# Redesigning a minibinder for the strand surface of CheW

The minibinder in this study covers neighbouring strands, a short helix and nearby loops of CheW, a bacterial chemotaxis protein. This surface mixes nonpolar side chains, charged groups and accessible backbone.

Target sequence: MQYLTFHLAGEEYAIGILQVKEIIEYDALTKVPMTPPWIRGVLNLRGSVVPVIDLAVKFGQPESPVGKRTCIVIVGVDLGGERTVMGVVADAVSQVMELPPEEITAPPAFGTKIRTDFLKGMGKAGKKFVLILDTDRVLSADELQVVASLQETTEPNRRPGADVSTQNREQGR

Starting binder sequence: DEELRELILDLFIEGFKKKTNDPREIKKSDIYQRMVEGPEDDRVFAFFRFKYLGKEQRAIITYDRESGNYKLYLLPD

This is the structural model for those sequences.
């Protein structure tokens, strides 16, 4: 199975390549107040609002600085049979690699820096390991609702006619 | 770099013909291309979205500036 690998905060992660919808250069994101700190912001992708998450922050580390190679990997995720998309910040994309099942091990027993509930396993890349992400489990159902709510901000909350009809009757036109 | 972008686009078109064994040419105007730098200055990743046989498909090229070599990865679905 083929994987796209990327660097983030000194670790190398892998995502199944079929989950990758797009790879784009990092550009300024729109900050959304009152979102969790691991939501780095939102971007506009051809008229759609795409939330961008920072896995380093979600794993309890500070945000990596934006550099020349910083990019956003747009991934497809499935929540209970519904498709959505999100962006993942990467310090750099690294390679495309094949990982046969015999080169994939279970994630380690719980460690302080690696949240194993987000991982499918660990793969070998020469003498190094890559952390294989489970993109469907990186966000909980509640967290995915926060993501989905950001895409609904374009609908009006109230009808304009209530205010206009009051003023029109006062004017007596 | 516009020259590098056009070179990699040409590599995609020729590489796709080889992989699919299909002489039908994809028009450049039907291909969406983004490029990002790899962790070293000699590697470039190009992402493609394009329509083929009525379906939207994706592909990745990894390109090595030093050797001029590339690899094409087709992403069906």
């Amino acid at each position: 199975m083929q994987y796209l690998t990327f660097h983030l905060a000194g670790e190398e992660y892998a995502i199944g390549i079929l989950q990758v919808k797009e790879i784009i250069e990092y550009d300024a994101l729109t900050k959304v107040p009152m979102t969790p700190p691991w939501i780095r912001g939102v971007l506009n992708l051809r008229g759609s609002v795409v939330p961008v998450i920072d896995l380093a922050v979600k794993f309890g580390q500070p945000e990596s600085p934006v550099g020349k190679r910083t990019c956003i990997v747009i991934v497809g995720v499935d929540l209970g049979g519904e498709r959505t998309v999100m962006g993942v910040v990467a310090d750099a994309v690294s390679q495309v690699m094949e990982l046969p099942p015999e080169e994939i091990t279970a994630p380690p027993a719980f460690g302080t820096k690696i949240r194993t509930d987000f991982l499918k396993g660990m793969g070998k890349a020469g003498k190094k390991f890559v952390l294989i992400l489970d993109t469907d489990r990186v966000l909980s159902a509640d967290e995915l609702q926060v993501v989905a709510s950001l895409q609904e901000t374009t609908e009006p909350n109230r009808r304009p006619g209530a205010d206009v009809s009051t003023q029109n009757r006062e004017q007596g036109r | 770099d516009e020259e590098l972008r056009e070179l990699i686009l040409d590599l995609f078109i020729e590489g796709f013909k080889k992989k699919t064994n299909d002489p039908r040419e994809i028009k450049k105007s039907d291909i969406y291309q983004r490029m990002v730098e790899g962790p070293e200055d000699d590697r470039v990743f190009a992402f493609f979205r394009f329509k083929y046989l009525g379906k939207e498909q994706r592909a990745i090229i990894t390109y090595d500036r030093e050797s001029g070599n590339y690899k094409l990865y087709l992403l069906p679905d």

All structures and binding effects described here are predicted by computation, not measured. Each design is built from, and compared with, the best one so far, called the template. Substitutions are always in the binder.

## Design 1: R34K, R43S and F47R

What happens when the binder's first two strands change together?

Result: Predicted affinity is much lower. In the template, R34 forms a salt bridge with target E22, R43 hydrogen-bonds to the backbone of target S94, and F47 rests against target K21 and E22. The variant has no reliable placement, and the three effects cannot be separated.

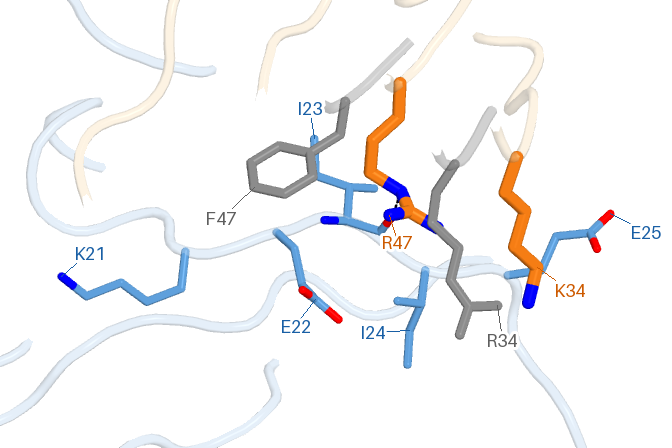
F47R and R34K near target K21 to E25, with old side chains gray, new ones orange and target residues blue. The close-ups each come from a single predicted structure, whose polar contacts are dashed; the text goes by what most predictions agree on, which may be fewer bonds.

## Design 2: R58I

Can isoleucine replace arginine on the third strand?

Result: R58I is expected to reduce affinity. R58 hydrogen-bonds to the backbone of target L18 and V20, despite the positive charge of nearby target K21. Isoleucine's side chain cannot make these bonds, a likely reason for the loss, though its binding geometry is uncertain.

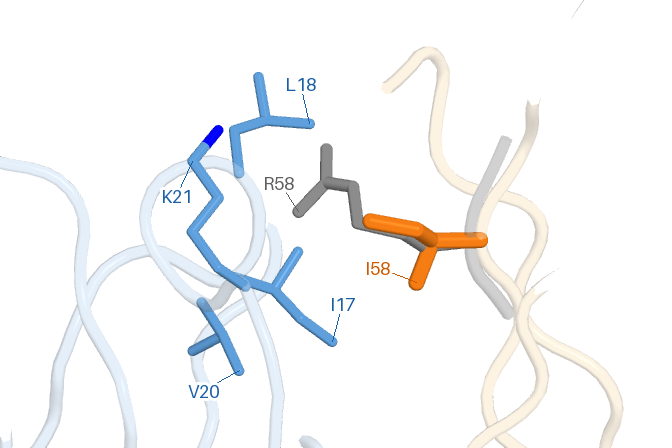
R58I beside target I17, L18, V20 and K21.

## Design 3: D41E and F45A

How does a longer loop acid fare alongside a smaller second-strand residue?

Result: This is a far poorer predicted binder. D41 pairs with target R69, while F45 lies across target V93, S94 and Q95. Glutamate keeps the charge but alanine removes the ring, and no dependable model of the complex emerges.

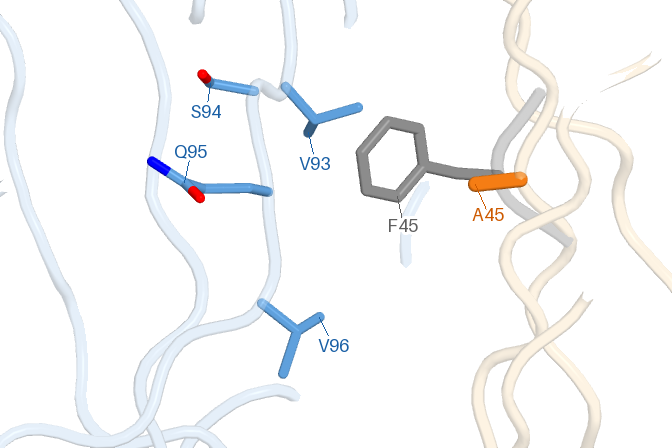
F45A laid onto the template's pose, near target V93 to V96.

## Design 4: Y73F

Does a tyrosine hydroxyl on the fourth strand matter?

Result: Predicted affinity is lower with Y73F. Phenylalanine keeps tyrosine's contacts with target Q2 and V96 and also reaches target I17, so the contacts do not explain the decline.

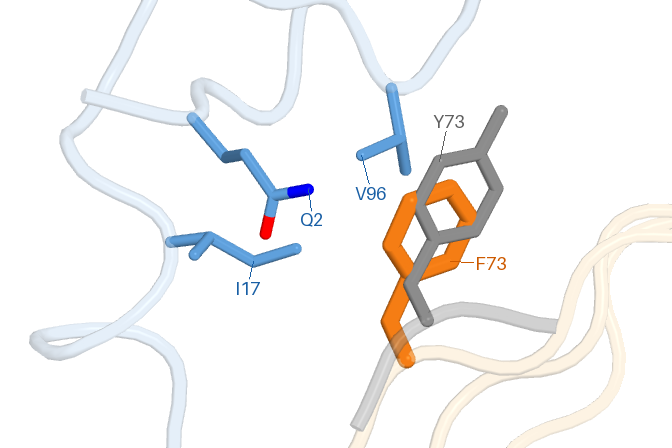
Y73F with target Q2, I17 and V96.

## Design 5: R58L

What does leucine do at position 58?

Result: R58L is predicted to destabilize the complex severely. Like isoleucine, leucine cannot reproduce arginine's hydrogen bonds to the target backbone, suggesting that removing a charge repulsion does not repay their loss. Without a trustworthy pose, its larger penalty remains unexplained.

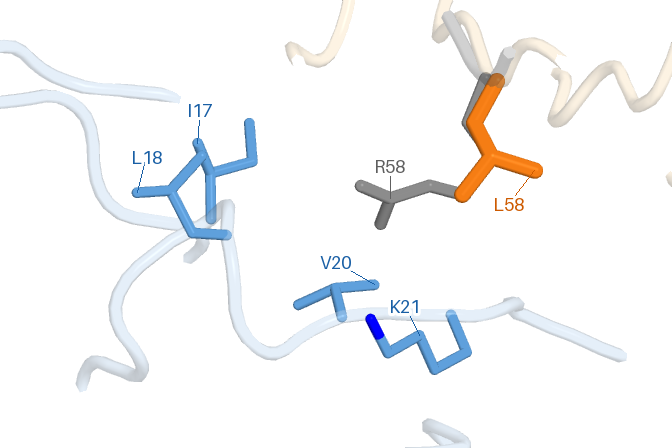
R58L beside target I17, L18, V20 and K21.

## Design 6: V36F, P39G and Y73F

What follows from two new phenylalanines and a loop glycine?

Result: The combination is a poorer predicted binder. V36 sits against target I23 and E25, and P39 against target A92 and S94. Added bulk or flexibility could disturb this fit, but the variant's position is unresolved and Y73F is already unfavorable alone.

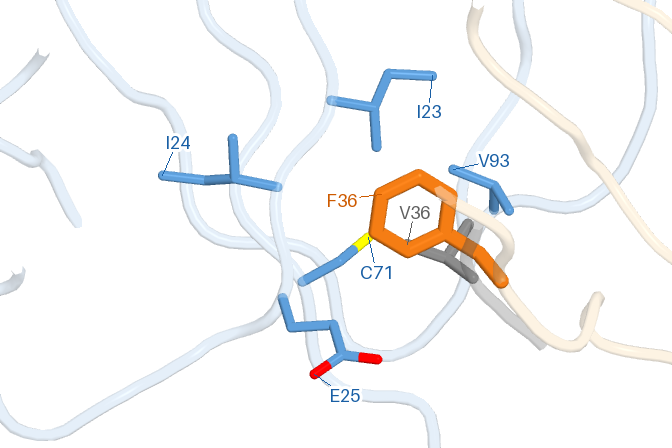
V36F near target I23, I24, E25, C71 and V93.

## Design 7: F45S

Can serine stand in for the second-strand phenylalanine at position 45?

Result: F45S is expected to reduce affinity sharply, and the model cannot settle how it binds. Small, polar serine probably fails to cover the target patch around V93 that F45 occupies. F45A may suffer similarly in design 3.

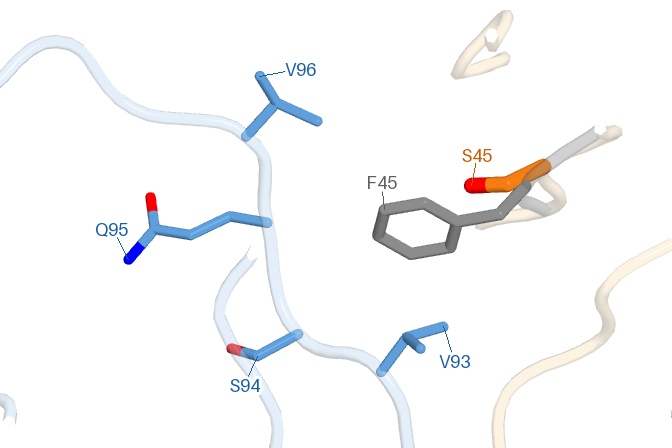
F45S laid onto the template's pose, near target V93 to V96.

## Design 8: P39A

What if the proline between the first two strands becomes alanine?

Result: Predicted affinity is much higher, and this design becomes the template. Proline touches target A92 and S94. Alanine keeps the S94 contact and adds a backbone-to-backbone hydrogen bond with target V93, while binder V36 gains contact with target I24.

Proline has no backbone NH, so restoring one plausibly lets the loop pair with the target strand. Glycine has one too, but its companion substitutions in design 6 obscure any benefit.

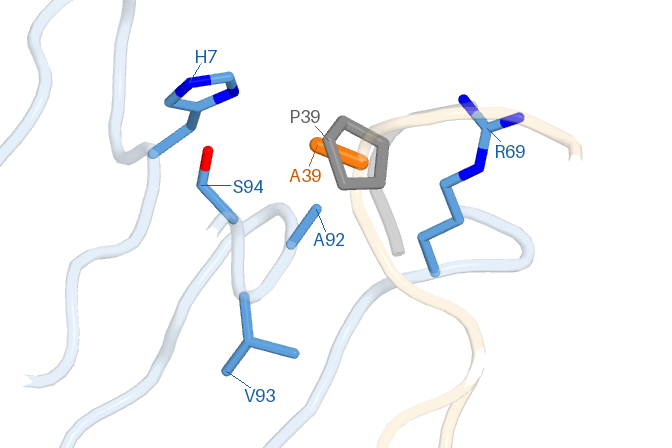
P39A with target H7, R69, A92, V93 and S94.

## Design 9: D41A and L75R

How does removing a negative charge from one loop and adding a positive one to another play out?

Result: The pair is predicted to destabilize the complex. A41 gives up the salt bridge with target R69. R75 keeps leucine's contact with target I17 and hydrogen-bonds to its backbone, but binder R49 and R58 lose backbone bonds to target K21 and V20, and binder P76 leaves target L18. These losses apparently outweigh the gain.

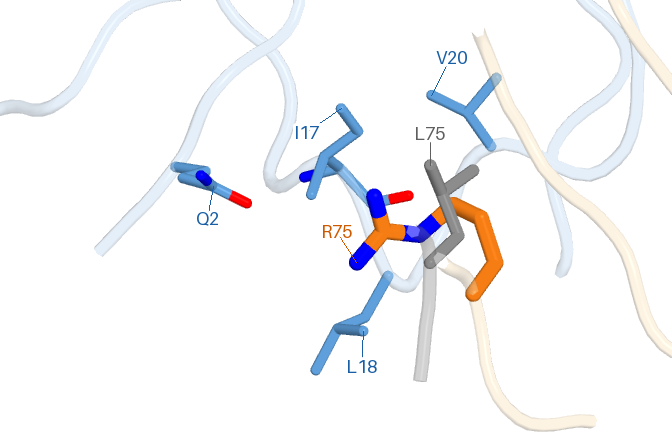
L75R near target Q2, I17, L18 and V20.

## Design 10: R34N, Y73H and L75F

What do an amide and two different rings bring?

Result: Together they are expected to enhance affinity, and all three enter the template. N34 trades the salt bridge with target E22 for a hydrogen bond to the backbone of target I23, still touching I24. H73 stays against target V96, and F75 extends from target I17 to V20.

Meanwhile, binder I60 shifts from target I17 to V96, and binder R43 loses its bond to target S94. Backbone bonding and broader nonpolar coverage may both help, but no substitution is tested alone.

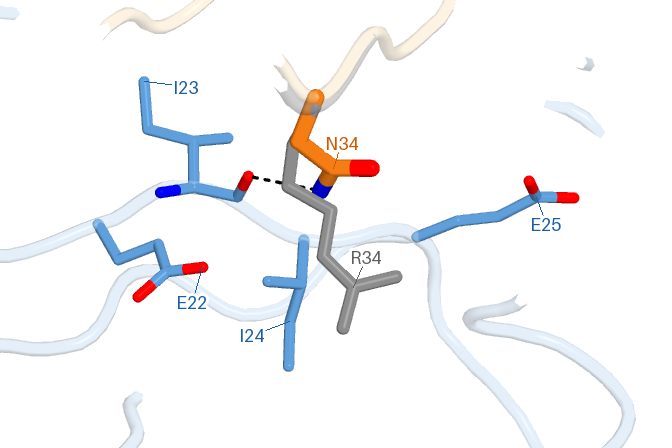
R34N with target E22, I23, I24 and E25.

## Design 11: R49W and R58D

Can tryptophan and aspartate replace arginines on adjacent strands?

Result: Predicted affinity is far lower. The arginines lie near like charges, target R46 and K21. Yet W49 forfeits the salt bridge with target E22 and makes no lasting contact, while D58 merely grazes target V20 instead of bonding to its backbone. Binder V36 and F75 also lose contact with target C71 and V20, respectively.

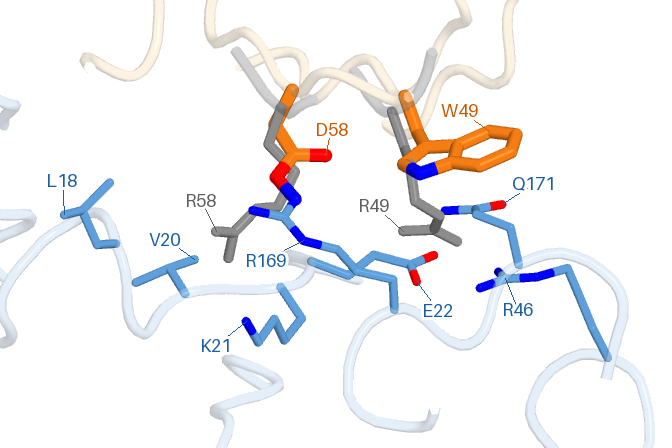
R49W and R58D near target L18, V20, K21, E22 and R46.

## Design 12: R49K, R58Q and L74V

What about chemically milder substitutions?

Result: This is a much poorer predicted binder, with no well-defined pose. Lysine keeps the charge and glutamine can donate hydrogen bonds, but both are shorter than arginine and may miss target E22 and V20. L74 only brushes target Q2, though an effect of valine cannot be excluded.

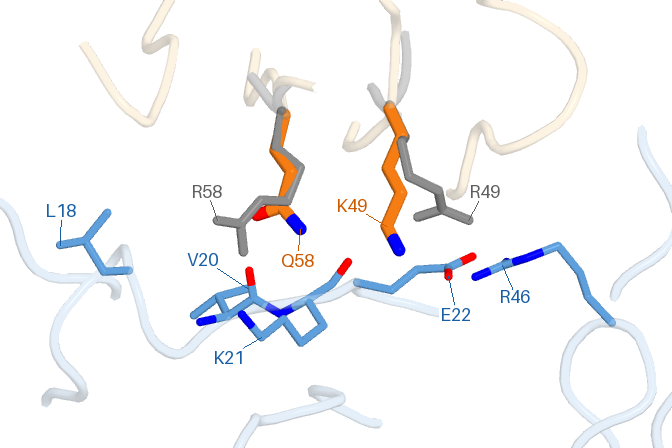
R58Q and R49K laid onto the template's pose, near target L18, V20, K21, E22 and R46.

## Design 13: F47Y and P76L

How do an added hydroxyl and a leucine near the C-terminus fare?

Result: They are predicted to destabilize the complex greatly. Y47 gains a hydrogen bond to the backbone of target K21 but loses phenylalanine's contact with target I23. L76 scarcely meets target L18, where proline fits closely. Binder R58 and F75 also lose packing against target K21 and V20, suggesting a looser fit overall.

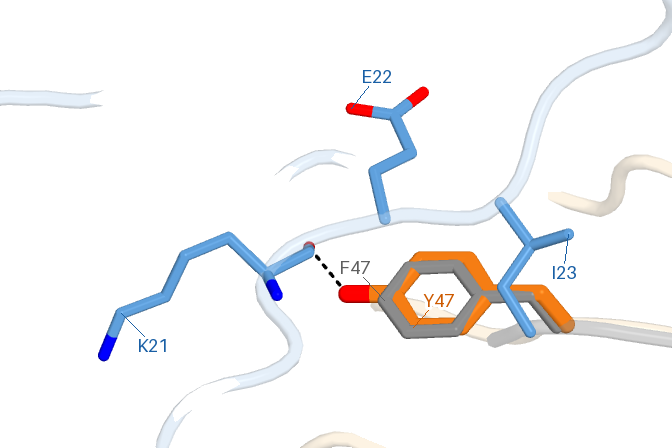
F47Y with target K21, E22 and I23.

## Design 14: E37P and F45I

What happens with proline in the first strand and isoleucine in the second?

Result: The pair is expected to reduce affinity. P37 adds target E25 and C71 to glutamate's contact with R69, but binder V36 loses target I24, E25 and C71. I45 retains none of phenylalanine's contacts with target L4 and V93 to Q95. Instead, binder V44 meets that stretch and forms a backbone bond with S94, hinting at a rearranged interface.

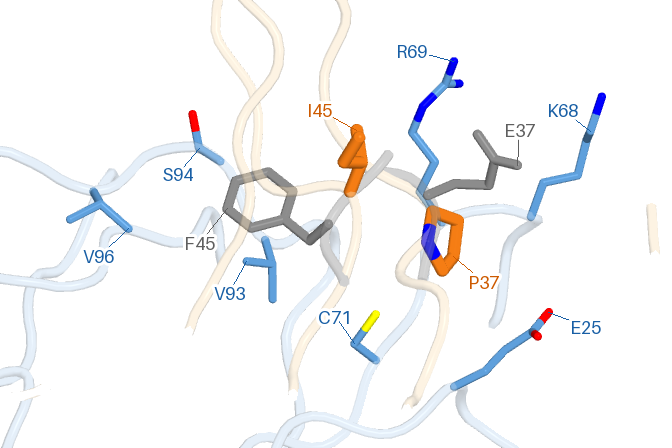
E37P and F45I near target E25, R69, C71, V93 and S94.

## Design 15: F45I and T62E

How does the same isoleucine fare with a third-strand glutamate?

Result: This is a better predicted binder and becomes the template. I45 keeps only target V93 from phenylalanine's patch. Whereas T62 has no persistent partner, E62 lies against target Q95 and hydrogen-bonds to the backbone of target V96. That may offset the smaller side chain at 45, although neither substitution is isolated.

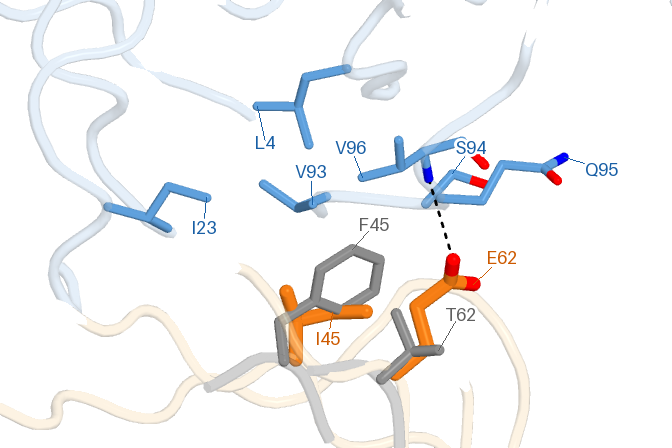
F45I and T62E near target L4, I23 and V93 to V96.

## What CheW wants from a binder

Design 15 is the best overall, carrying R34N, P39A, F45I, T62E, Y73H and L75F. Its interface is confidently modelled, and its predicted affinity is much higher than the starting binder's.

Final binder sequence: DEELRELILDLFIEGFKKKTNDPREIKKSDIYQNMVEGAEDDRVIAFFRFKYLGKEQRAIIEYDRESGNYKLHLFPD

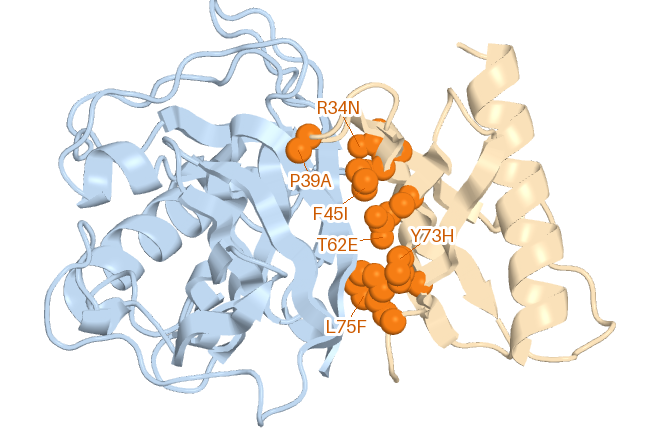
The final complex, with the target pale blue, the binder pale orange and substituted side chains as orange spheres.

The predictions favor hydrogen bonds to the target backbone. The clearest evidence is for alanine at binder position 39, pairing with target V93, and arginine at 58, reaching target V20. Binder N34 and E62 fit the pattern, although each succeeds only in combination. Binder R49 and D41 supply salt bridges to target E22 and R69.

Around these bonds, the predictions favor nonpolar coverage: binder V36 and F47 near target I23, a sizeable hydrophobic residue at 45 against target V93, and binder F75 and P76 over target I17, L18 and V20.

They argue against proline at binder position 39, very small residues at 45, phenylalanine at 73, and replacing R49 or R58 merely because like charges are nearby. An added hydrogen bond appears worthwhile only when the surrounding fit survives.